The surface that the nanobody covers on the Pseudomonadota phage tail assembly protein is largely helical, with hydrophobic side chains lying among polar and charged ones. All structures and effects on binding described here are computed, and none has been tested by experiment.

Target sequence: MKEKQTTDGADLATNQPITLDVPIVRGTTQITEVTINKPNSGALRGTRLQALIETDVDSLIRVLPRITTPNLTAAEVANLDPADLYQLSQAVAIFFLPNSVRSDFLNS

Starting nanobody sequence: QVQLVESGGGLVQAGGSLRLSCAASGSGSVFILRGWYRQAPGKQRELVAAILAAGRKRYGDFVKGRFTISRGNAKNTVYLQMNSLSVEDTAVYYCAAVVVDDDGRITLYWGQGTQVTVSS

Modelled complex:
């Protein structure tokens, strides 16, 4: 496996797991990585999109449990480290990019 | 509606630098992404640099530290600082923006393009 040659800012277009700065504790186990999956369109109609992009916490608490792997609970989202919540919110925004722009990010 | 206007292109000798600017006009829009693409004659358009609303950046592989995207203190302007230019950088450079319009629709806007020509 090659070492990465892309810039450190290249994660926008990939479906890569996001490493949490502060792991989520579940009993004796921890969640250290979270993947954002494509949201269904019904939950994300126009007016709520602006709130998600602007990192509205109530909107993120509602949406992230439905689209994360592993599925986070609303309580877990509400208690995320602010830097982790911010990083997850940016990953959600990538799914709203038109395919033509998004595919440019996915190229190699 | 959003309108994008590029400036700063022109003719420069190899090894030189240029700074491109992109001013967005329009109000009430939330920018998901702003960036720069380029297209040389006979080639496909390719990503140069992009920046998300929250500041995370992405560069095309060919950039390799030579170019820097940034936002100005004015909220509606992004810049591309281009250093160590070579003849292969000759292209039309387009500003691009993905925005949530006032009606909630996601729209991709393009500027008209600005020519960058690098001579040896």
């Amino acid at each position: 496996m090659k070492e990465k040659q892309t810039t450190d800012g290249a994660d926008l277009a990939t479906n890569q797991p996001i490493t949490l700065d502060v792991p989520i504790v579940r009993g004796t186990t921890q969640i250290t990585e979270v993947t954002i999956n494509k949201p269904n369109s019904g939950a994300l109609r126009g007016t709520r999109l602006q709130a998600l992009i602007e990192t509205d916490v109530d909107s993120l608490i509602r949406v992230l449990p439905r689209i994360t792997t592993p599925n986070l609970t609303a309580a877990e989202v509400a208690n995320l480290d602010p830097a982790d919540l911010y990083q997850l919110s940016q990953a959600v925004a990538i799914f709203f990019l038109p395919n033509s722009v998004r595919s440019d990010f996915l190229n190699s | 509606q959003v309108q994008l206007v590029e400036s700063g292109g022109g003719l420069v000798q190899a090894g030189g630098s240029l700074r491109l600017s992109c001013a967005a006009s329009g109000s009430g829009s939330v920018f998901i992404l702003r960036g720069w693409y380029r297209q040389a004659p006979g080639k496909q358009r390719e990503l140069v640099a992009a920046i998300l609303a929250a500041g995370r950046k992405r560069y095309g592989d060919f950039v390799k530290g030579r170019f820097t995207i940034s936002r100005g203190n004015a909220k509606n302007t992004v810049y591309l600082q281009m250093n160590s230019l070579s003849v292969e950088d000759t292209a039309v450079y387009y500003c691009a923006a993905v925005v949530v319009d006032d009606d909630g629709r996601i729209t991709l806007y393009w500027g008209q393009g600005t020519q960058v020509t690098v001579s040896s």

Residues are numbered sequentially along each chain, without an antibody scheme. At the start, the binder's CDR1 lies across target Q50, I53, E54, L97 and F105, while CDR2 reaches target Y86, Q90 and F105. CDR3 covers target L49, F96 to P98 and V101, and framework Y37 and L47 meet target D104. Each step mutates the reference, the best design so far, and is compared with it.

The first step is G104->E in CDR3, where the glycine only grazes target L49. The variant ranks far higher and becomes the reference. The glutamate rests against target R48 and L49, forms a salt bridge with R48 and hydrogen-bonds to the backbone of L49 and Q50. The pose shifts, and the backbone of binder residues 100 to 102 gains hydrogen bonds to target Q50 and R48, while binder A54 leaves target Y86. The carboxylate probably anchors CDR3 by complementing both a positive charge and nearby backbone amides.

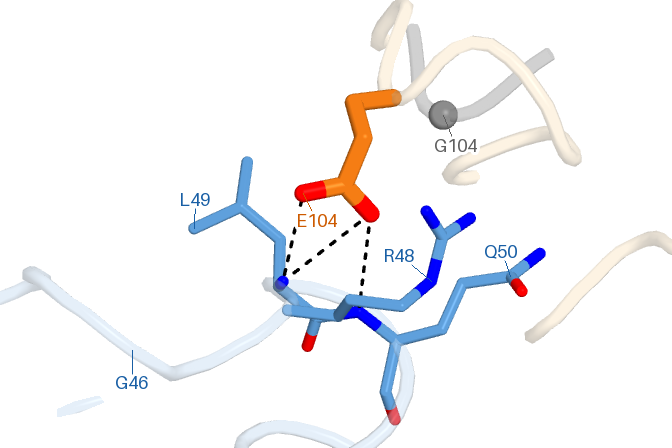
G104->E beside target R48, L49 and Q50, with the old residue in gray, the new in orange and the target's residues in blue. These views use one predicted model apiece and draw its polar contacts as dashes; a bond that most other predictions lack is treated as absent in the text.

In S29->V/G55->A, both original residues are peripheral, with CDR1 S29 brushing target Q50 and CDR2 G55 brushing target Q90. The modelled interface improves, and both mutations are carried forward. The new residues remain marginal, but binder I32 gains contact with target A93, and binder V100 with target L49. The benefit may be indirect and cannot be assigned to either mutation.

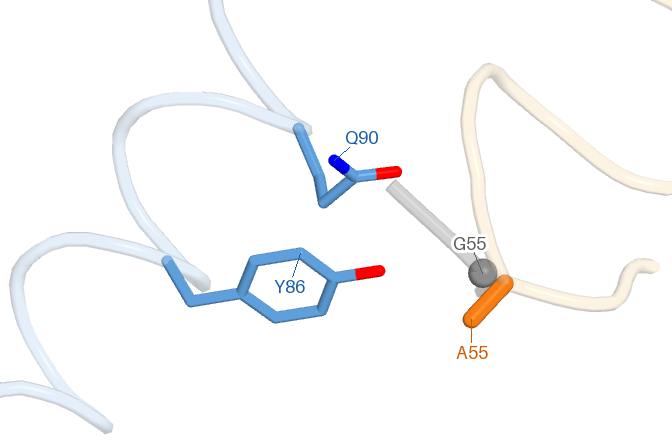
G55->A near target Y86 and Q90.

V30->K/L33->Q alters CDR1, where V30 contacts target Q50, I53 and E54, and L33 lies against target L97 and F105. Predicted binding is much weaker. No reliable pose emerges, so the new contacts are unknown. Loss of hydrophobic packing is a plausible cause at either position.

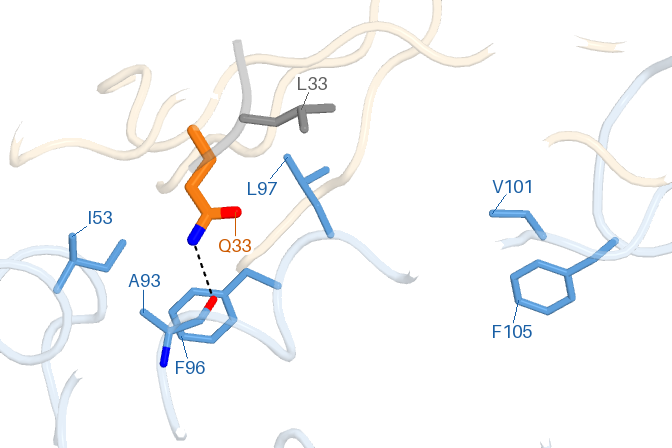
L33->Q with target L97, V101, F105 and their neighbours.

D101->L/E104->T replaces two CDR3 acids. The backbone of D101 bonds to target Q50, and E104 engages target R48 through Q50. This pair ranks far lower. Neither new residue holds a stable contact, and binder G28 and V100 lose their backbone bonds to target Q50. Removing the E104 carboxylate probably explains much of this, given the first step, although L101 may contribute.

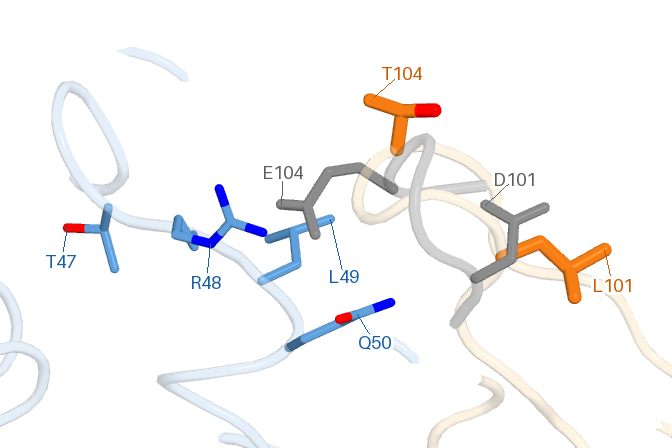
D101->L/E104->T alongside target T47 to Q50.

The next step, D101->G/D102->T, concerns residues whose main chains bond to target Q50 and R48, respectively. It is predicted to be neutral, and the reference stands. Both bonds persist, suggesting that neither aspartate side chain is needed as long as the loop keeps its shape.

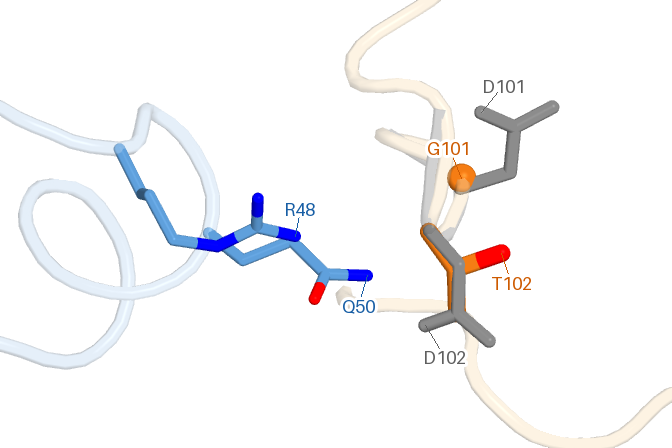
D101->G/D102->T facing target R48 and Q50.

G28->T/I32->T changes a CDR1 glycine whose backbone bonds to target Q50 and an isoleucine touching target I53, A93 and L97. The modelled interface deteriorates. T28 makes no lasting contact, whereas T32 retains its neighbours and adds target F96. Threonine may restrict the backbone at 28 or be too polar for the patch around 32, and the pair does not separate these explanations.

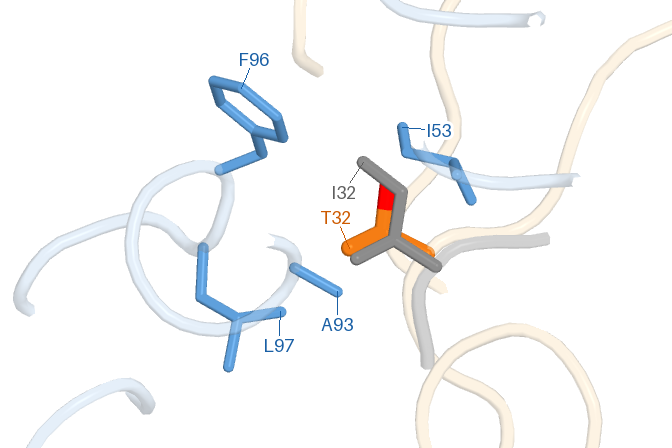
I32->T among target I53, A93, F96 and L97.

With V30->Y/D101->S, the mutations fall on the valine against target Q50, I53 and E54 and the aspartate whose backbone bonds to Q50. The variant ranks lower. Y30 no longer reaches target I53, S101 disengages, and binder G28, V100 and E104 lose hydrogen bonds to target Q50. The bulky ring may disturb the meeting of CDR1 and CDR3, though the serine could share responsibility.

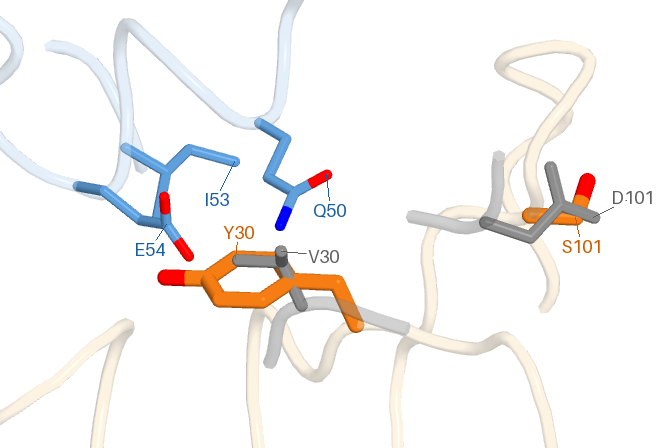
V30->Y/D101->S around target Q50, I53 and E54.

L52->D substitutes a CDR2 leucine that sits against target A93, I94 and L97. The mutation is predicted to be strongly deleterious. The aspartate only skims target A13 and I94, and the binder adopts a shifted pose in which its G28 and V30 lose target Q50. A short, charged side chain is probably too costly to bury on this nonpolar surface.

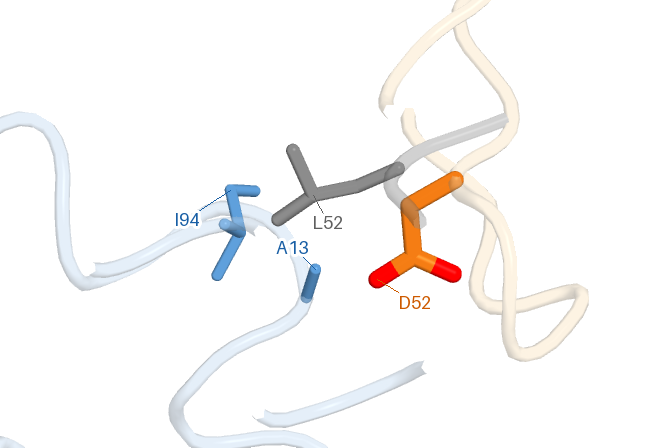
L52->D near target A13 and I94, with the old binder superimposed on the new pose.

R56->K exchanges one basic residue for another at a CDR2 position that now makes only glancing contact with target Q90. The ranking is essentially unchanged, so arginine stays. K56 bonds to Q90 through its backbone, but this additional hydrogen bond brings no evident advantage.

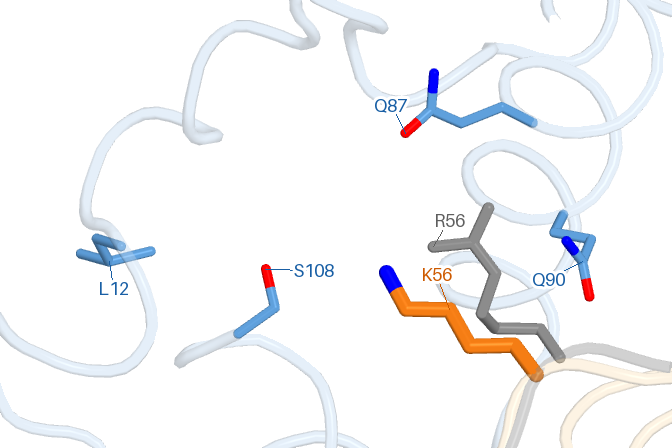
R56->K with target L12, Q87, Q90 and S108.

I106->V shortens a CDR3 side chain that touches target L49, F96 and P98. Predicted binding is about the same, and the reference is retained. Valine keeps only the P98 contact, which suggests that the extra reach of isoleucine contributes little.

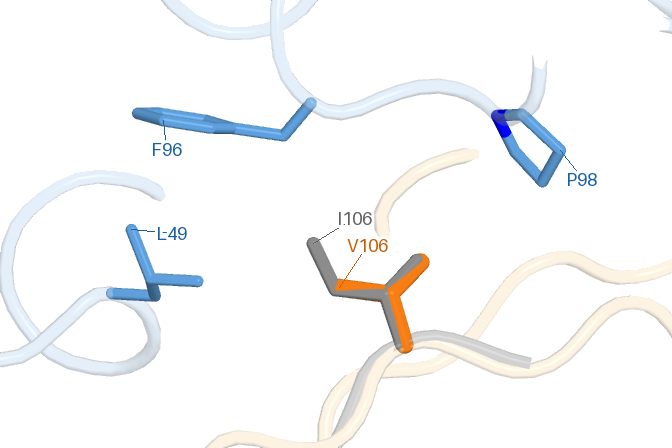
I106->V beside target L49, F96 and P98.

D102->E/E104->D swaps the lengths of two CDR3 acids, the first bonded through its backbone to target R48 and the second salt-bridged to it. The swap is predicted to be neutral and is not adopted. Binder E102 keeps the backbone bond, while binder D104 preserves the salt bridge and the bond to target L49, though not that to Q50. Charge appears to matter more than length at 104.

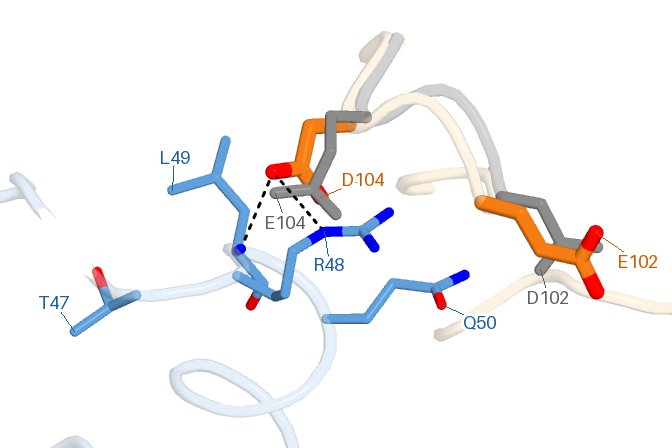
D102->E/E104->D along target T47 to Q50.

V30->F places an aromatic ring where valine meets target Q50, I53 and E54. Predicted binding is weaker. Phenylalanine touches the same residues, but binder G28 loses its bond to target Q50, and binder I32 parts from target A93 and L97. Together with the tyrosine variant, this suggests that a large residue here displaces the rest of CDR1.

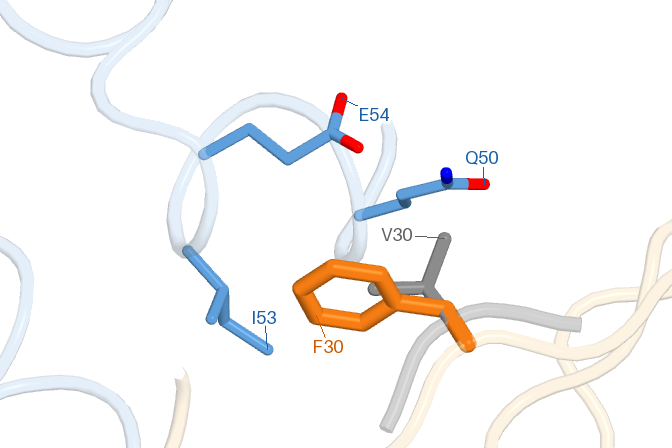
V30->F against target Q50, I53 and E54.

G28->A/L33->E modifies the glycine bonded to target Q50 and the leucine resting on target L97 and F105. The modelled interface deteriorates sharply. A28 loses its contact, E33 remains beside the same hydrophobic residues, and binder Y37 and R58 lose hydrogen bonds to target D104. A carboxylate on a nonpolar patch near a target acid is probably unfavorable, although losing the glycine may also matter.

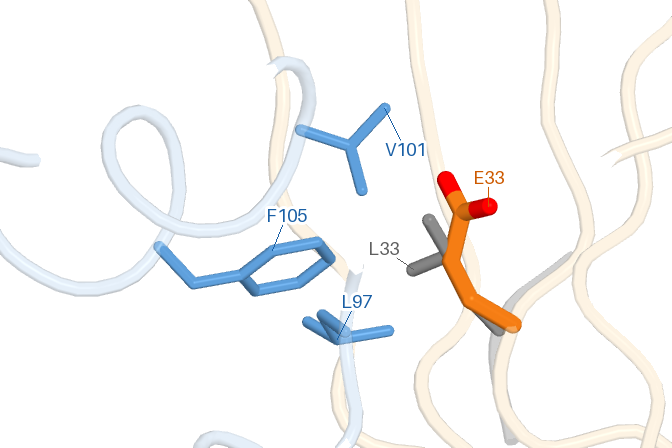
L33->E next to target L97, V101 and F105.

In A54->G/R56->L, the CDR2 alanine lies against target Y86 in the reference, and the arginine is at the fringe of target Q90. The pair ranks higher and becomes the reference. G54 largely withdraws from Y86, while L56 settles against target F105. Binder L33 and V98 gain contact with target V101, and binder L52 with target Q90, though some contacts elsewhere disappear. Better hydrophobic coverage of target V101 and F105 is a likely reason, but neither mutation is tested alone.

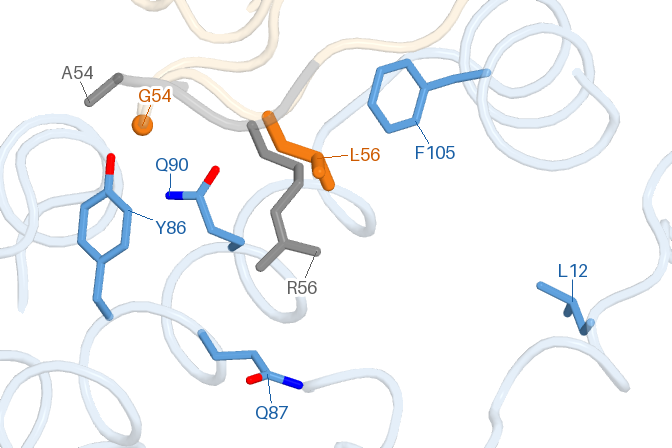
A54->G/R56->L with target Y86, Q90, F105 and nearby residues.

L108->D introduces a charge where the CDR3 leucine covers target V101. Predicted binding becomes much weaker. The aspartate finds no consistent partner, and binder V98 also loses target V101. The leucine probably helps shield this valine from water, which a carboxylate does poorly.

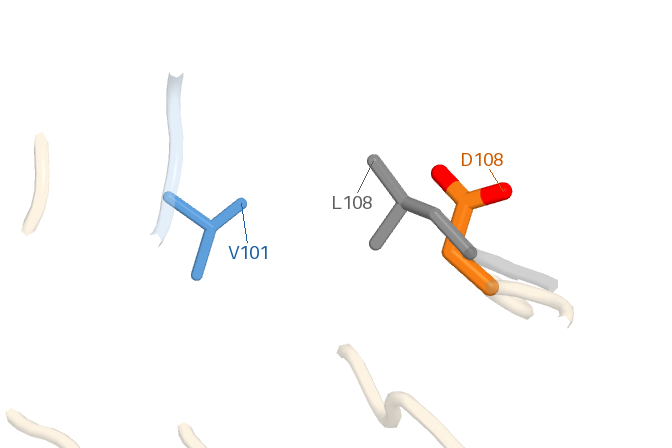
L108->D near target V101.

I32->L/R58->S pairs a mutation in CDR1, at a residue touching target I53 and L97, with one in CDR2, at a residue touching target F105. The variant ranks level with the reference, which is kept. L32 adds target A93 and F96, and S58 stays against F105 while bonding to its backbone. Both positions seem to allow some variation, and additional contacts do not necessarily raise the rank.

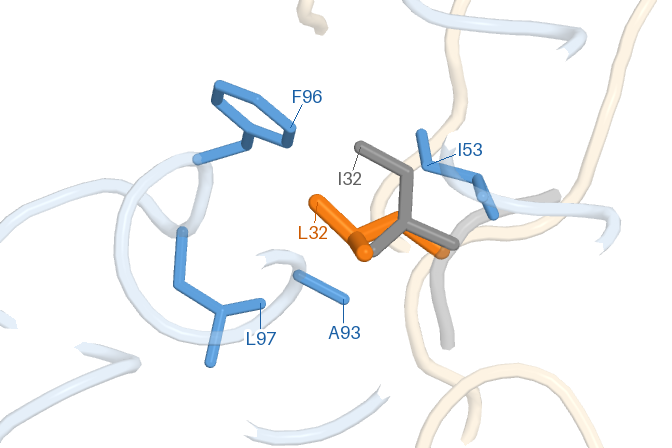
I32->L amid target I53, A93, F96 and L97.

A53->S adds a hydroxyl to a CDR2 residue that scarcely reaches target I53. The mutation is predicted to be neutral and is not carried forward. Serine makes only faint contact with target I53, Q90 and A93. New hydrogen bonds from binder A55 to target Y86 and from binder R58 to target S108 bring no apparent benefit.

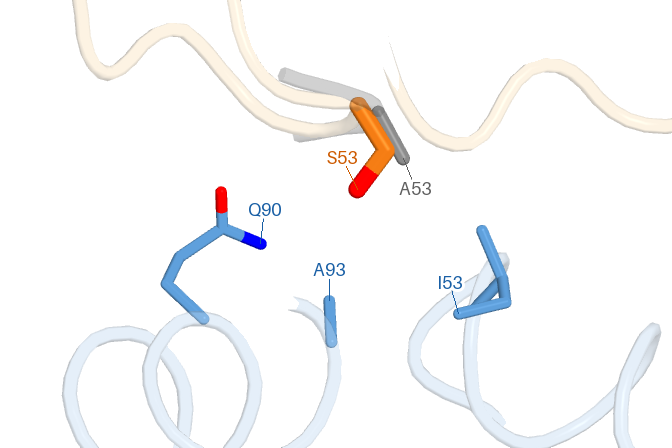
A53->S beside target I53, Q90 and A93.

F31->E/D101->I replaces a CDR1 phenylalanine in slight contact with target I53 and the CDR3 aspartate whose backbone bonds to target Q50. The result ranks far lower. E31 stays peripheral and I101 disengages. Binder V100 and D102 lose their backbone bonds and E104 its packing against target R48, while binder D103 takes up contacts with target R48 to Q50. The branched isoleucine may rearrange CDR3, but an effect of E31 cannot be excluded.

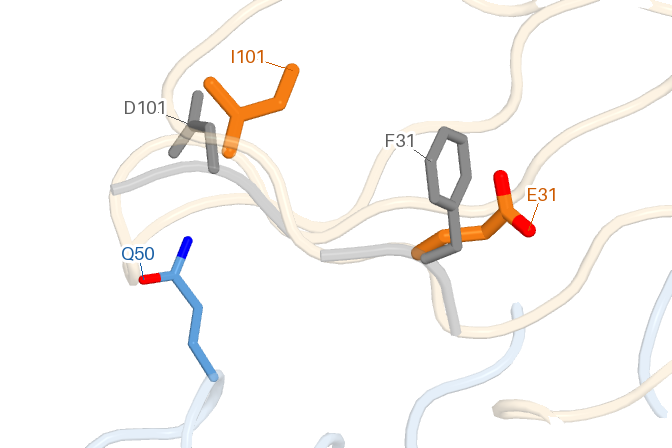
F31->E/D101->I with target Q50.

The best design overall is the reference established by A54->G/R56->L. It carries S29->V/A54->G/G55->A/R56->L/G104->E, ranks far higher than the start and has a confidently predicted interface.

Final nanobody sequence: QVQLVESGGGLVQAGGSLRLSCAASGSGVVFILRGWYRQAPGKQRELVAAILAGALKRYGDFVKGRFTISRGNAKNTVYLQMNSLSVEDTAVYYCAAVVVDDDERITLYWGQGTQVTVSS

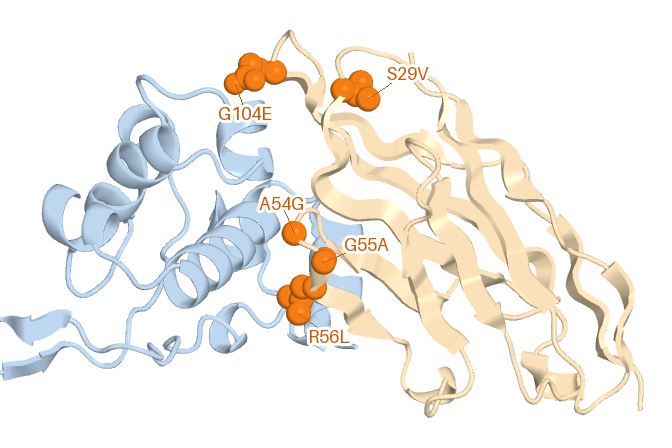
The final complex, with the target in pale blue, the binder in pale orange and side chains that differ from the start as orange spheres.

Against this target, the predictions favor a polar anchor beside a broad hydrophobic contact. The anchor is an acid at binder position 104, either glutamate or aspartate, paired with target R48 and the backbone of L49. It is supported by main-chain bonds from binder G28 and residues 100 to 102 to target Q50 and R48. The hydrophobic contact uses a compact valine at binder position 30, isoleucine or leucine at 32, and leucines at 33, 52 and 108, which together cover target I53, I94, L97, V101 and F105. Binder L56 is favored in combination with G54, and positions 53, 58, 102 and 106 tolerate the substitutions tried.

The predictions disfavor aspartate at binder positions 52 and 108 and aromatic bulk at 30. On the less direct evidence of paired mutations, they also argue against polar or charged residues at 30 to 33, replacing G28, removing the acid at 104, and placing leucine, isoleucine or serine at 101.